The target is the deoxyribonuclease TATDN1 from Bilateria, possibly just one domain of it, and the binder is a nanobody.

Target sequence: MNIASKLIRMKLIDIGANLTDPVFRGIYRGKQKHCDDFEDVLHRGFNVGIEKLIVTGGSLTESMKSIEVCADNPKLFCTVGCHPTRCDEFKADPEYFSKLKSLLTCDKVVAIGECGLDYDRLNFCAKDVQLEYFDRQFELAKQTKLPMFLHCRNSHSDFVNIMKRHRGDIVGGVVHSFTGTA

Starting nanobody: QVQLVESGGGLAKPGGSLRLSCVATGTSVRRALAGWYRQAPGKDRELVAEIDKHGRTDYADSVKGRFTISRDDAKNAVYLQMSDLKSEDTAVYYCNIIIISRSGGTLSIYSYWGQGTRVTVSS

The site is mostly helical. It spans target residues Leu60 to Asp72, Glu95 to Thr105 and Glu139 to Thr144, with Asp72, Glu95 and Thr105 in loops. Numbering runs sequentially along each chain and follows no antibody scheme.

Every structure here, and every gain, loss or tie, is computed rather than measured. Each step mutates the baseline, meaning the best nanobody so far.

## Step 1

Q: Could you tell me whether p.Ile98Leu/p.Ile109Phe tends to improve or spoil binding?

A: It is predicted to spoil it badly, so the baseline stays. In CDR3, Ile98 packs against target Ser98, and Ile109 against target Met64, Lys99 and Leu103. The variant has no reliable pose. Both replacements are hydrophobic, so shape or bulk may be the problem, but neither can be blamed alone.

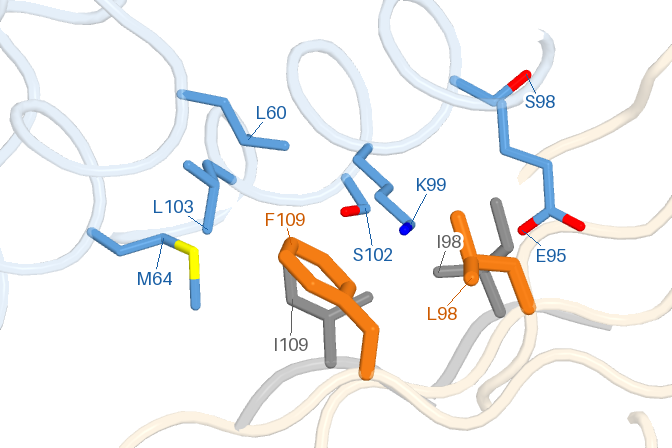
Binder p.Ile98Leu/p.Ile109Phe near target Met64, Ser98, Lys99 and Leu103, with old side chains gray, new ones orange and target residues blue. Throughout, dashed lines are the polar contacts of just the one model drawn; some don't hold up in repeat predictions, and the text doesn't count them.

## Step 2

Q: In brief, what is the effect of p.Leu33Ser/p.Ile109Val/p.Ser111Leu?

A: Negative, by prediction, and the baseline stays. In CDR1, Leu33 rests on target Lys101 and Ser102, whereas serine only grazes target Thr105. In CDR3, Val109 no longer reaches target Leu103, and Leu111 trades a hydrogen bond to target Glu95 for packing. New contacts elsewhere apparently fail to compensate.

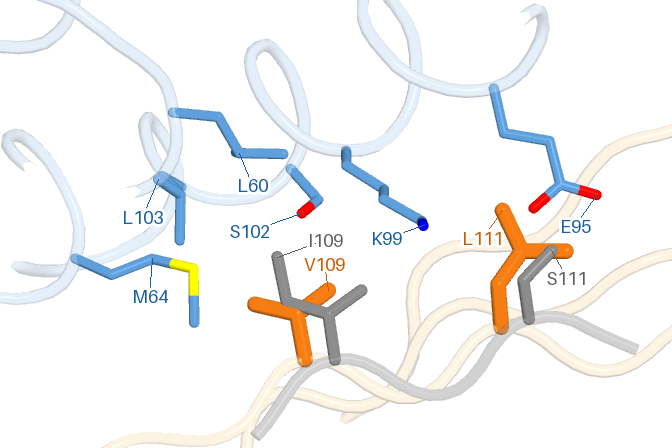
Binder p.Ile109Val/p.Ser111Leu near target Met64, Glu95, Lys99 and Leu103.

## Step 3

Q: How would you summarise the consequence of p.Thr57Ile/p.Asp58Thr?

A: Enhanced predicted binding, making this the new baseline. CDR2 position 57 has no lasting target contact either way. Its neighbour Asp58 gives up a salt bridge to target Lys101, and threonine only brushes Lys101 and Gln143. Binder His54 gains packing on target Thr105. The bridge is evidently dispensable, though these contacts do not clearly explain the gain.

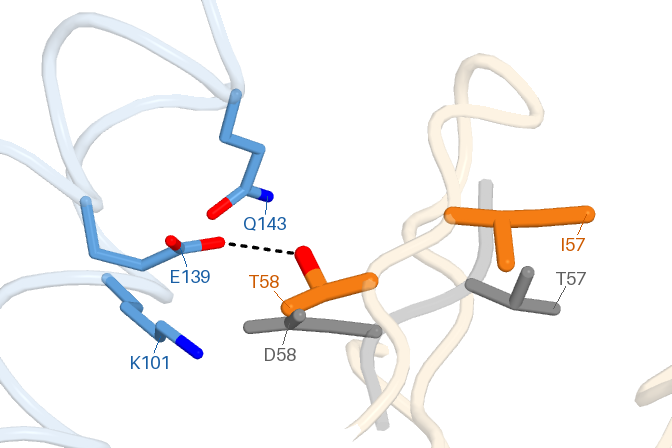
Binder p.Thr57Ile/p.Asp58Thr near target Lys101, Glu139 and Gln143.

## Step 4

Q: Does p.Arg102Asn/p.Leu107Tyr leave binding unchanged?

A: No, predicted binding falls steeply, and both mutations are dropped. In CDR3, Asn102 loses arginine's salt bridge to target Asp72. Tyr107 keeps leucine's backbone hydrogen bond to target Glu68 and its packing on Ile67 and Glu68, but loses target Met64. Either loss could matter.

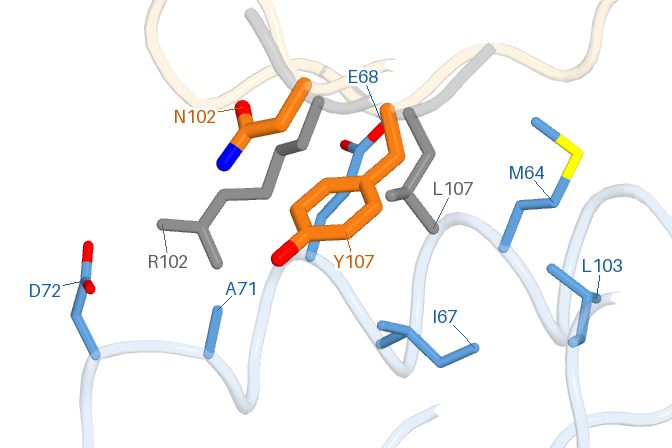
Binder p.Arg102Asn/p.Leu107Tyr near target Met64, Ile67, Glu68 and Asp72.

## Step 5

Q: Is p.Arg56Gln/p.Ile98Ala likely to improve or spoil binding?

A: It is expected to spoil it severely, so the baseline stands. Arg56 in CDR2 lies against target Gln143 and Thr144, and binder Ile98 against target Ser98. Both replacements are shorter and may leave these surfaces uncovered, but the model finds no dependable pose to check.

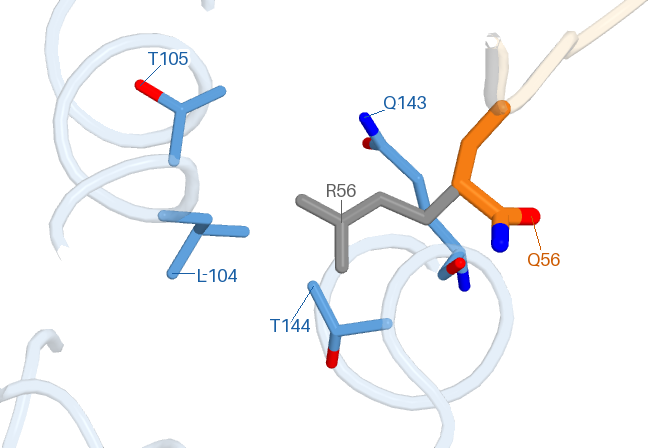
Binder p.Arg56Gln, laid onto the earlier design's pose, near target Leu104, Gln143 and Thr144.

## Step 6

Q: What is the effect of p.Leu33Glu or two?

A: Strongly negative in the prediction, and it is discarded. Binder Leu33 packs on target Lys101 and Ser102. Glutamate might seem a good partner for the lysine, yet no convincing complex emerges. This position probably needs nonpolar packing, which serine also lacks in step 2, and burying a charge is costly.

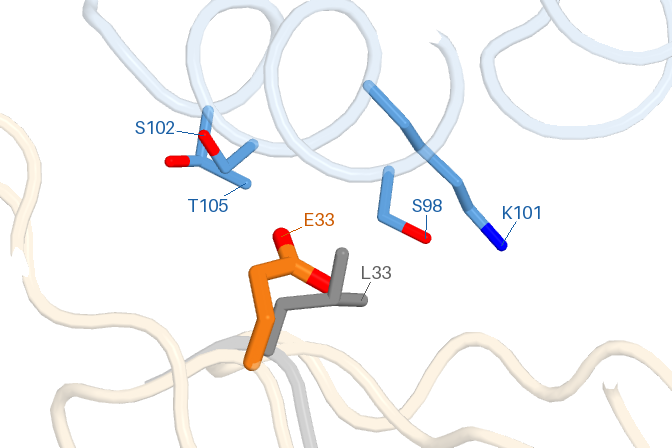
Binder p.Leu33Glu near target Ser98, Lys101 and Ser102.

## Step 7

Q: How would you sum up p.Lys53His/p.Ile98Ser/p.Ser111Leu?

A: Reduced predicted binding, with the baseline retained. In CDR2, His53 packs on target Thr105 as lysine does. Binder position 98 swaps packing on target Ser98 for a hydrogen bond to target Ser102, and Leu111 again cannot hydrogen-bond to target Glu95. Some contacts appear elsewhere, but framework Tyr37 loses its bond to target Ser98 and binder Leu33 leaves target Ser102, suggesting a disturbed fit on this helix.

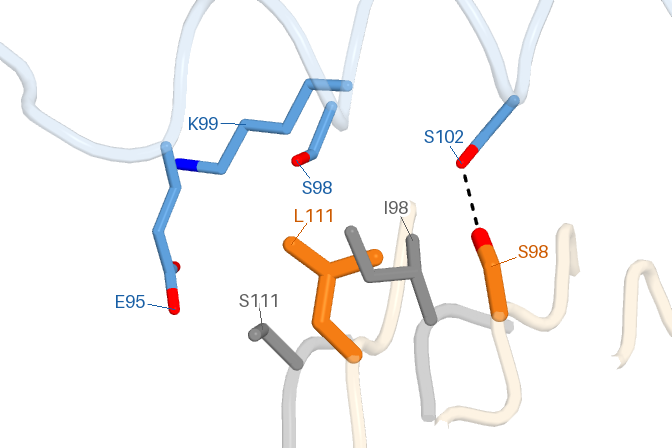
Binder p.Ile98Ser/p.Ser111Leu near target Glu95, Ser98 and Ser102.

## Step 8

Q: Is binding the same after p.Ile100Val?

A: No, predicted binding goes up, and valine joins the baseline. Both side chains at this CDR3 position pack on target Ser102 and Leu103. Valine is one carbon smaller and may fit more comfortably, although the unchanged contacts cannot confirm that.

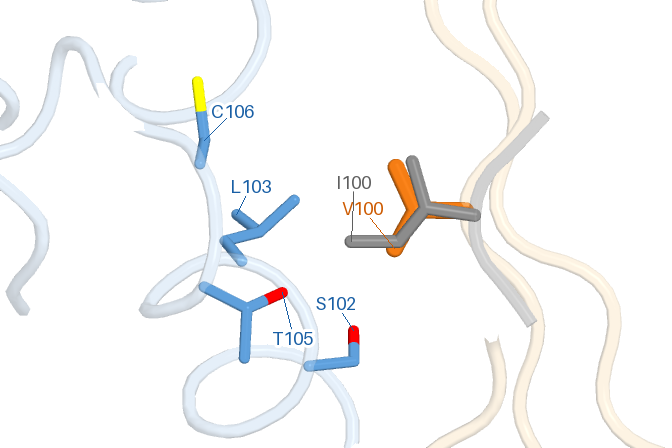
Binder p.Ile100Val near target Ser102 and Leu103.

## Step 9

Q: Would p.Thr106Glu tend to improve or spoil binding?

A: It seems to do neither in the prediction, so the baseline stays. Threonine and glutamate alike only skim target Glu68. This CDR3 position is probably exposed enough for the like charges to avoid each other.

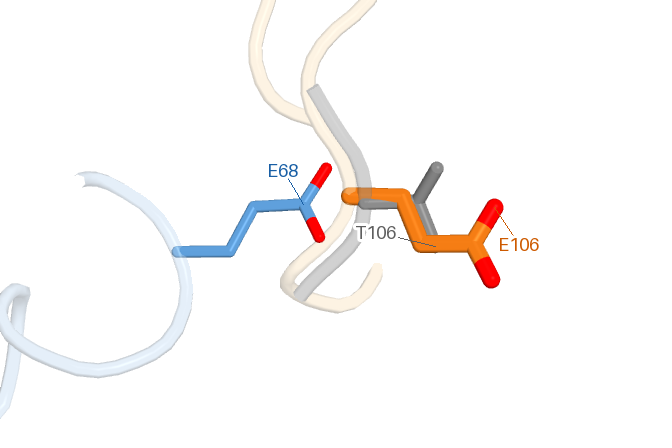
Binder p.Thr106Glu near target Glu68.

## Step 10

Q: What does p.Ser101Thr/p.Gly104Arg/p.Thr106Ile do to binding?

A: Its predicted effect is neutral, and the baseline is kept. CDR3 positions 101 and 104 make no persistent target contact before or after, and Ile106, like threonine, just grazes target Glu68. These side chains appear peripheral to the interface.

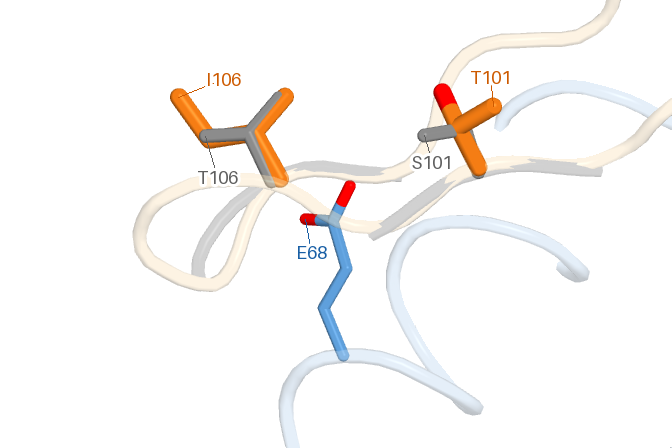
Binder p.Ser101Thr/p.Thr106Ile near target Glu68.

## Step 11

Q: What is the overall consequence of p.Lys53Ser/p.Ser101Thr/p.Thr106Ile?

A: Enhanced predicted binding, and all three mutations enter the baseline. Binder Ser53 has much less contact with target Thr105 than lysine, while Thr101 and Ile106 stay peripheral. Binder Arg56 gains a hydrogen bond to the backbone of target Leu104, and binder Thr58 one to target Gln143. Step 10 hints that Ser53 is responsible, perhaps by letting CDR2 settle, but it is never tested alone.

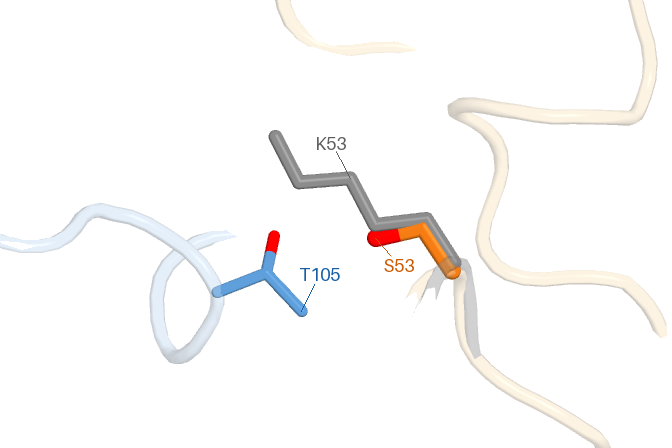
Binder p.Lys53Ser near target Thr105.

## Step 12

Q: Does p.Glu50Pro/p.Ser53Gly/p.Arg102Leu leave binding as it is?

A: No, computed binding drops sharply, and the baseline holds. The mutations remove the groups that form salt bridges from binder Glu50 (CDR2) to target Lys101 and from binder Arg102 to target Asp72. Proline and glycine may also unsettle CDR2. Without a trustworthy pose, these explanations cannot be separated.

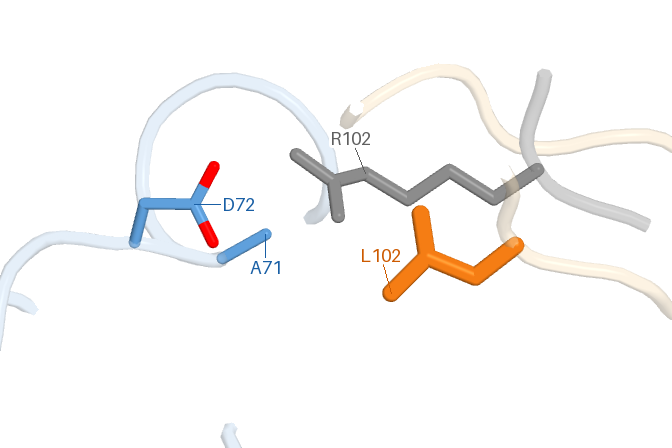
Binder p.Arg102Leu, laid onto the earlier design's pose, near target Ala71 and Asp72.

## Step 13

Q: Could you say whether p.Ser53Gly/p.Arg56Lys/p.Leu107Phe helps or harms binding?

A: It is predicted to harm it greatly, and none is kept. Binder Gly53 still skims target Thr105. Binder Lys56 loses arginine's hold on target Leu104 and Thr144 and sits near the like-charged target Lys145, while binder Thr58 loses its bond to target Gln143. Binder Phe107 gains target Ala71 but loses Met64, as tyrosine does, suggesting that rings fit poorly here.

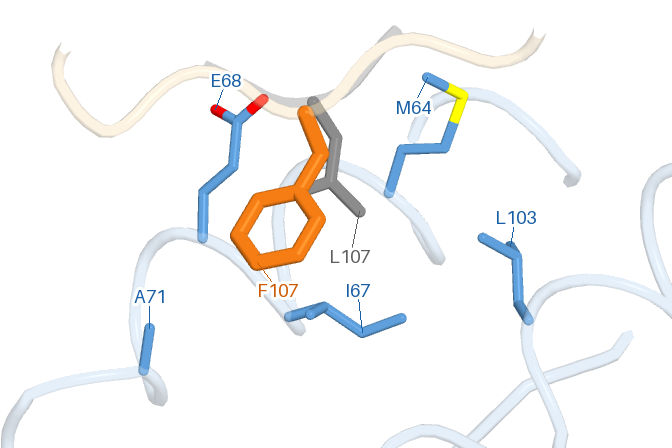
Binder p.Leu107Phe near target Met64, Ile67, Glu68 and Ala71.

## Step 14

Q: Briefly, what is the effect of p.Glu50Asn/p.Ser111Lys?

A: Very negative, as modelled, so the baseline remains. No reliable pose is found. Neutral Asn50 cannot replace the binder's salt bridge to target Lys101. Binder Lys111 could in principle pair with target Glu95, but may be too long for the place where serine hydrogen-bonds to it.

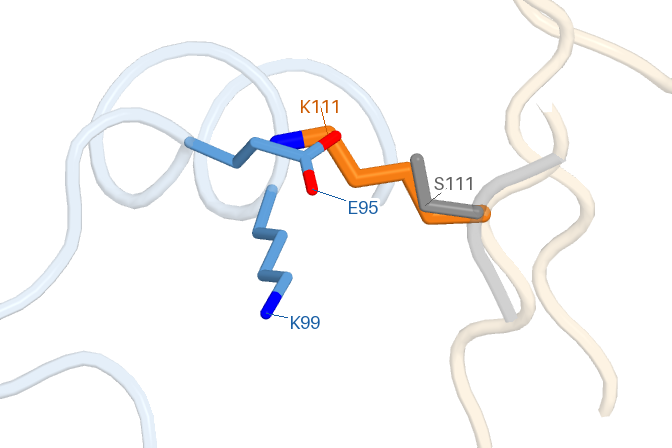
Binder p.Ser111Lys, laid onto the earlier design's pose, near target Glu95 and Lys99.

## Step 15

Q: How would you summarise p.Ser111Asn?

A: Greatly reduced predicted binding, so serine stays. Binder Asn111 keeps the hydrogen bond to target Glu95 and adds packing there. However, framework Trp113 loses its packing on Glu95, binder Thr58 loses its bond to target Gln143, and framework Lys64 approaches target Lys142. A larger side chain may shift the whole nanobody, which would also fit the leucine and lysine results.

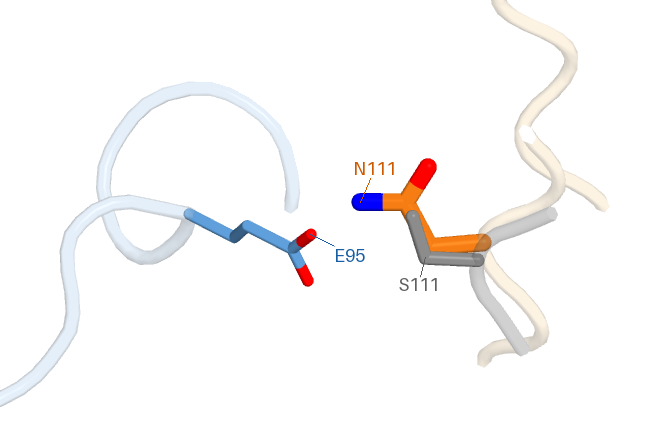
Binder p.Ser111Asn near target Glu95.

## Step 16

Q: Does p.Thr58Asn leave binding unchanged?

A: Yes, predicted binding is about the same, and the baseline keeps threonine. Binder Thr58 hydrogen-bonds to target Lys101 and Gln143, whereas asparagine bonds to target Glu139 and packs on Gln143. Binder Lys64 again nears target Lys142. One set of polar contacts seems to substitute for another.

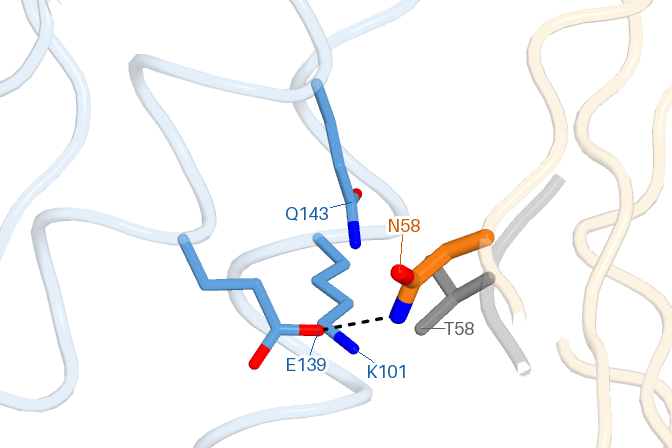
Binder p.Thr58Asn near target Lys101, Glu139 and Gln143.

## Step 17

Q: Does p.His54Pro/p.Gly105Tyr/p.Leu107Gly tend to improve or spoil binding?

A: It is predicted to spoil it heavily, leaving the baseline in place and giving no credible pose. Binder Gly107 has no side chain to cover target Met64, Ile67 and Glu68. Proline replaces the CDR2 histidine resting on target Thr105, and tyrosine replaces a CDR3 glycine beside target Glu68. Lost packing and altered loop shapes are both plausible causes.

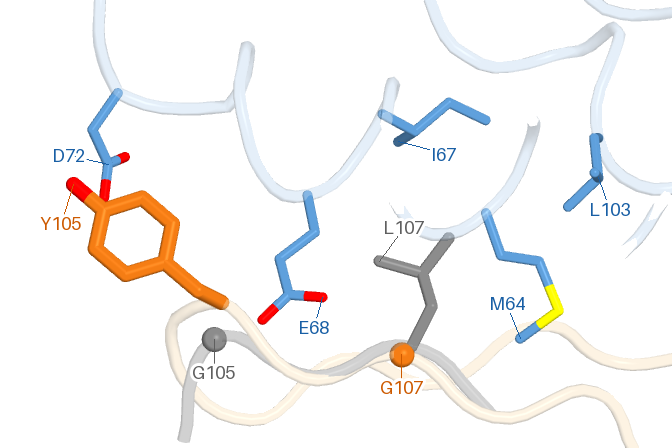
Binder p.Gly105Tyr/p.Leu107Gly near target Met64, Ile67 and Glu68.

## Step 18

Q: What is the effect of p.Ser53Lys/p.His54Tyr/p.Thr58Ser?

A: Negative, by prediction, so the baseline stands. Binder Lys53 and Tyr54 both pack on target Thr105, and the tyrosine also hydrogen-bonds to its backbone. Binder Ser58 keeps the bond to target Lys101 but exchanges Gln143 for Glu139. The contacts do not explain the decline, though restoring lysine may undo the gain of step 11.

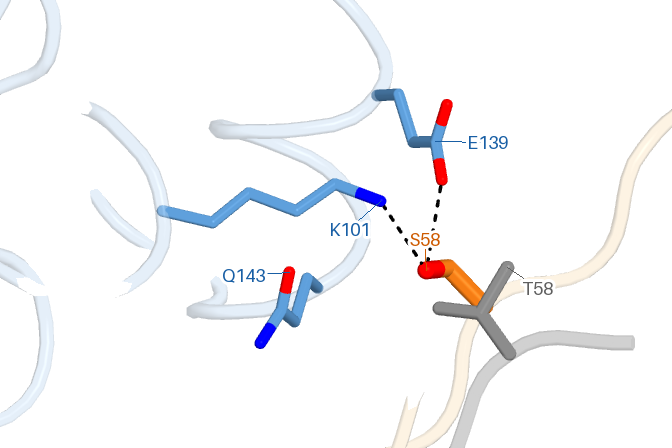
Binder p.Thr58Ser near target Lys101, Glu139 and Gln143.

## The resulting design

The best design is the baseline from step 11, carrying p.Lys53Ser/p.Thr57Ile/p.Asp58Thr/p.Ile100Val/p.Ser101Thr/p.Thr106Ile. It is predicted to bind far better than the starting nanobody, with a confidently modelled interface.

Final nanobody: QVQLVESGGGLAKPGGSLRLSCVATGTSVRRALAGWYRQAPGKDRELVAEIDSHGRITYADSVKGRFTISRDDAKNAVYLQMSDLKSEDTAVYYCNIIIVTRSGGILSIYSYWGQGTRVTVSS

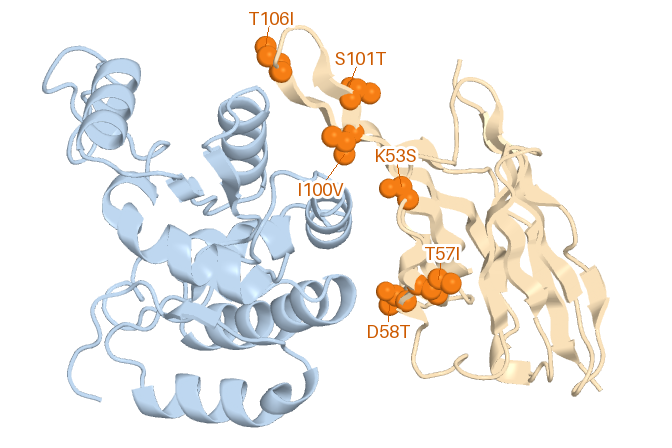
The final complex, with the target pale blue, the binder pale orange and side chains that differ from the start as orange spheres.

## What the target wants

The predictions favor a closely fitted aliphatic surface. Binder Leu33, Ile98 and Val100 cover the target helix from Ser98 to Leu103, while binder Leu107 and Ile109 meet target Met64 and its neighbours. Single mutations support valine over isoleucine at binder position 100 and leucine over glutamate at 33. The case for the others rests on combined mutations.

Around that surface, the predictions favor keeping binder Glu50 paired with target Lys101, binder Arg102 with target Asp72, and binder Arg56 against target Leu104 and Thr144. Small, polar Ser111 suits target Glu95, with framework Trp113 alongside, and framework Tyr37 hydrogen-bonds to target Ser98. Binder position 58 takes a neutral polar residue, threonine or asparagine, and serine appears preferable at 53. Binder positions 101, 104 and 106 look tolerant.

The changes to avoid, on these predictions, are a larger residue at binder position 111 and an acidic one at 33. Less certainly, so are aromatic rings at 107 or 109, replacement of Ile98, and loss of Glu50, Arg56 or Arg102. Added contacts do not guarantee better predicted binding on this target, where a smaller side chain can be the better choice.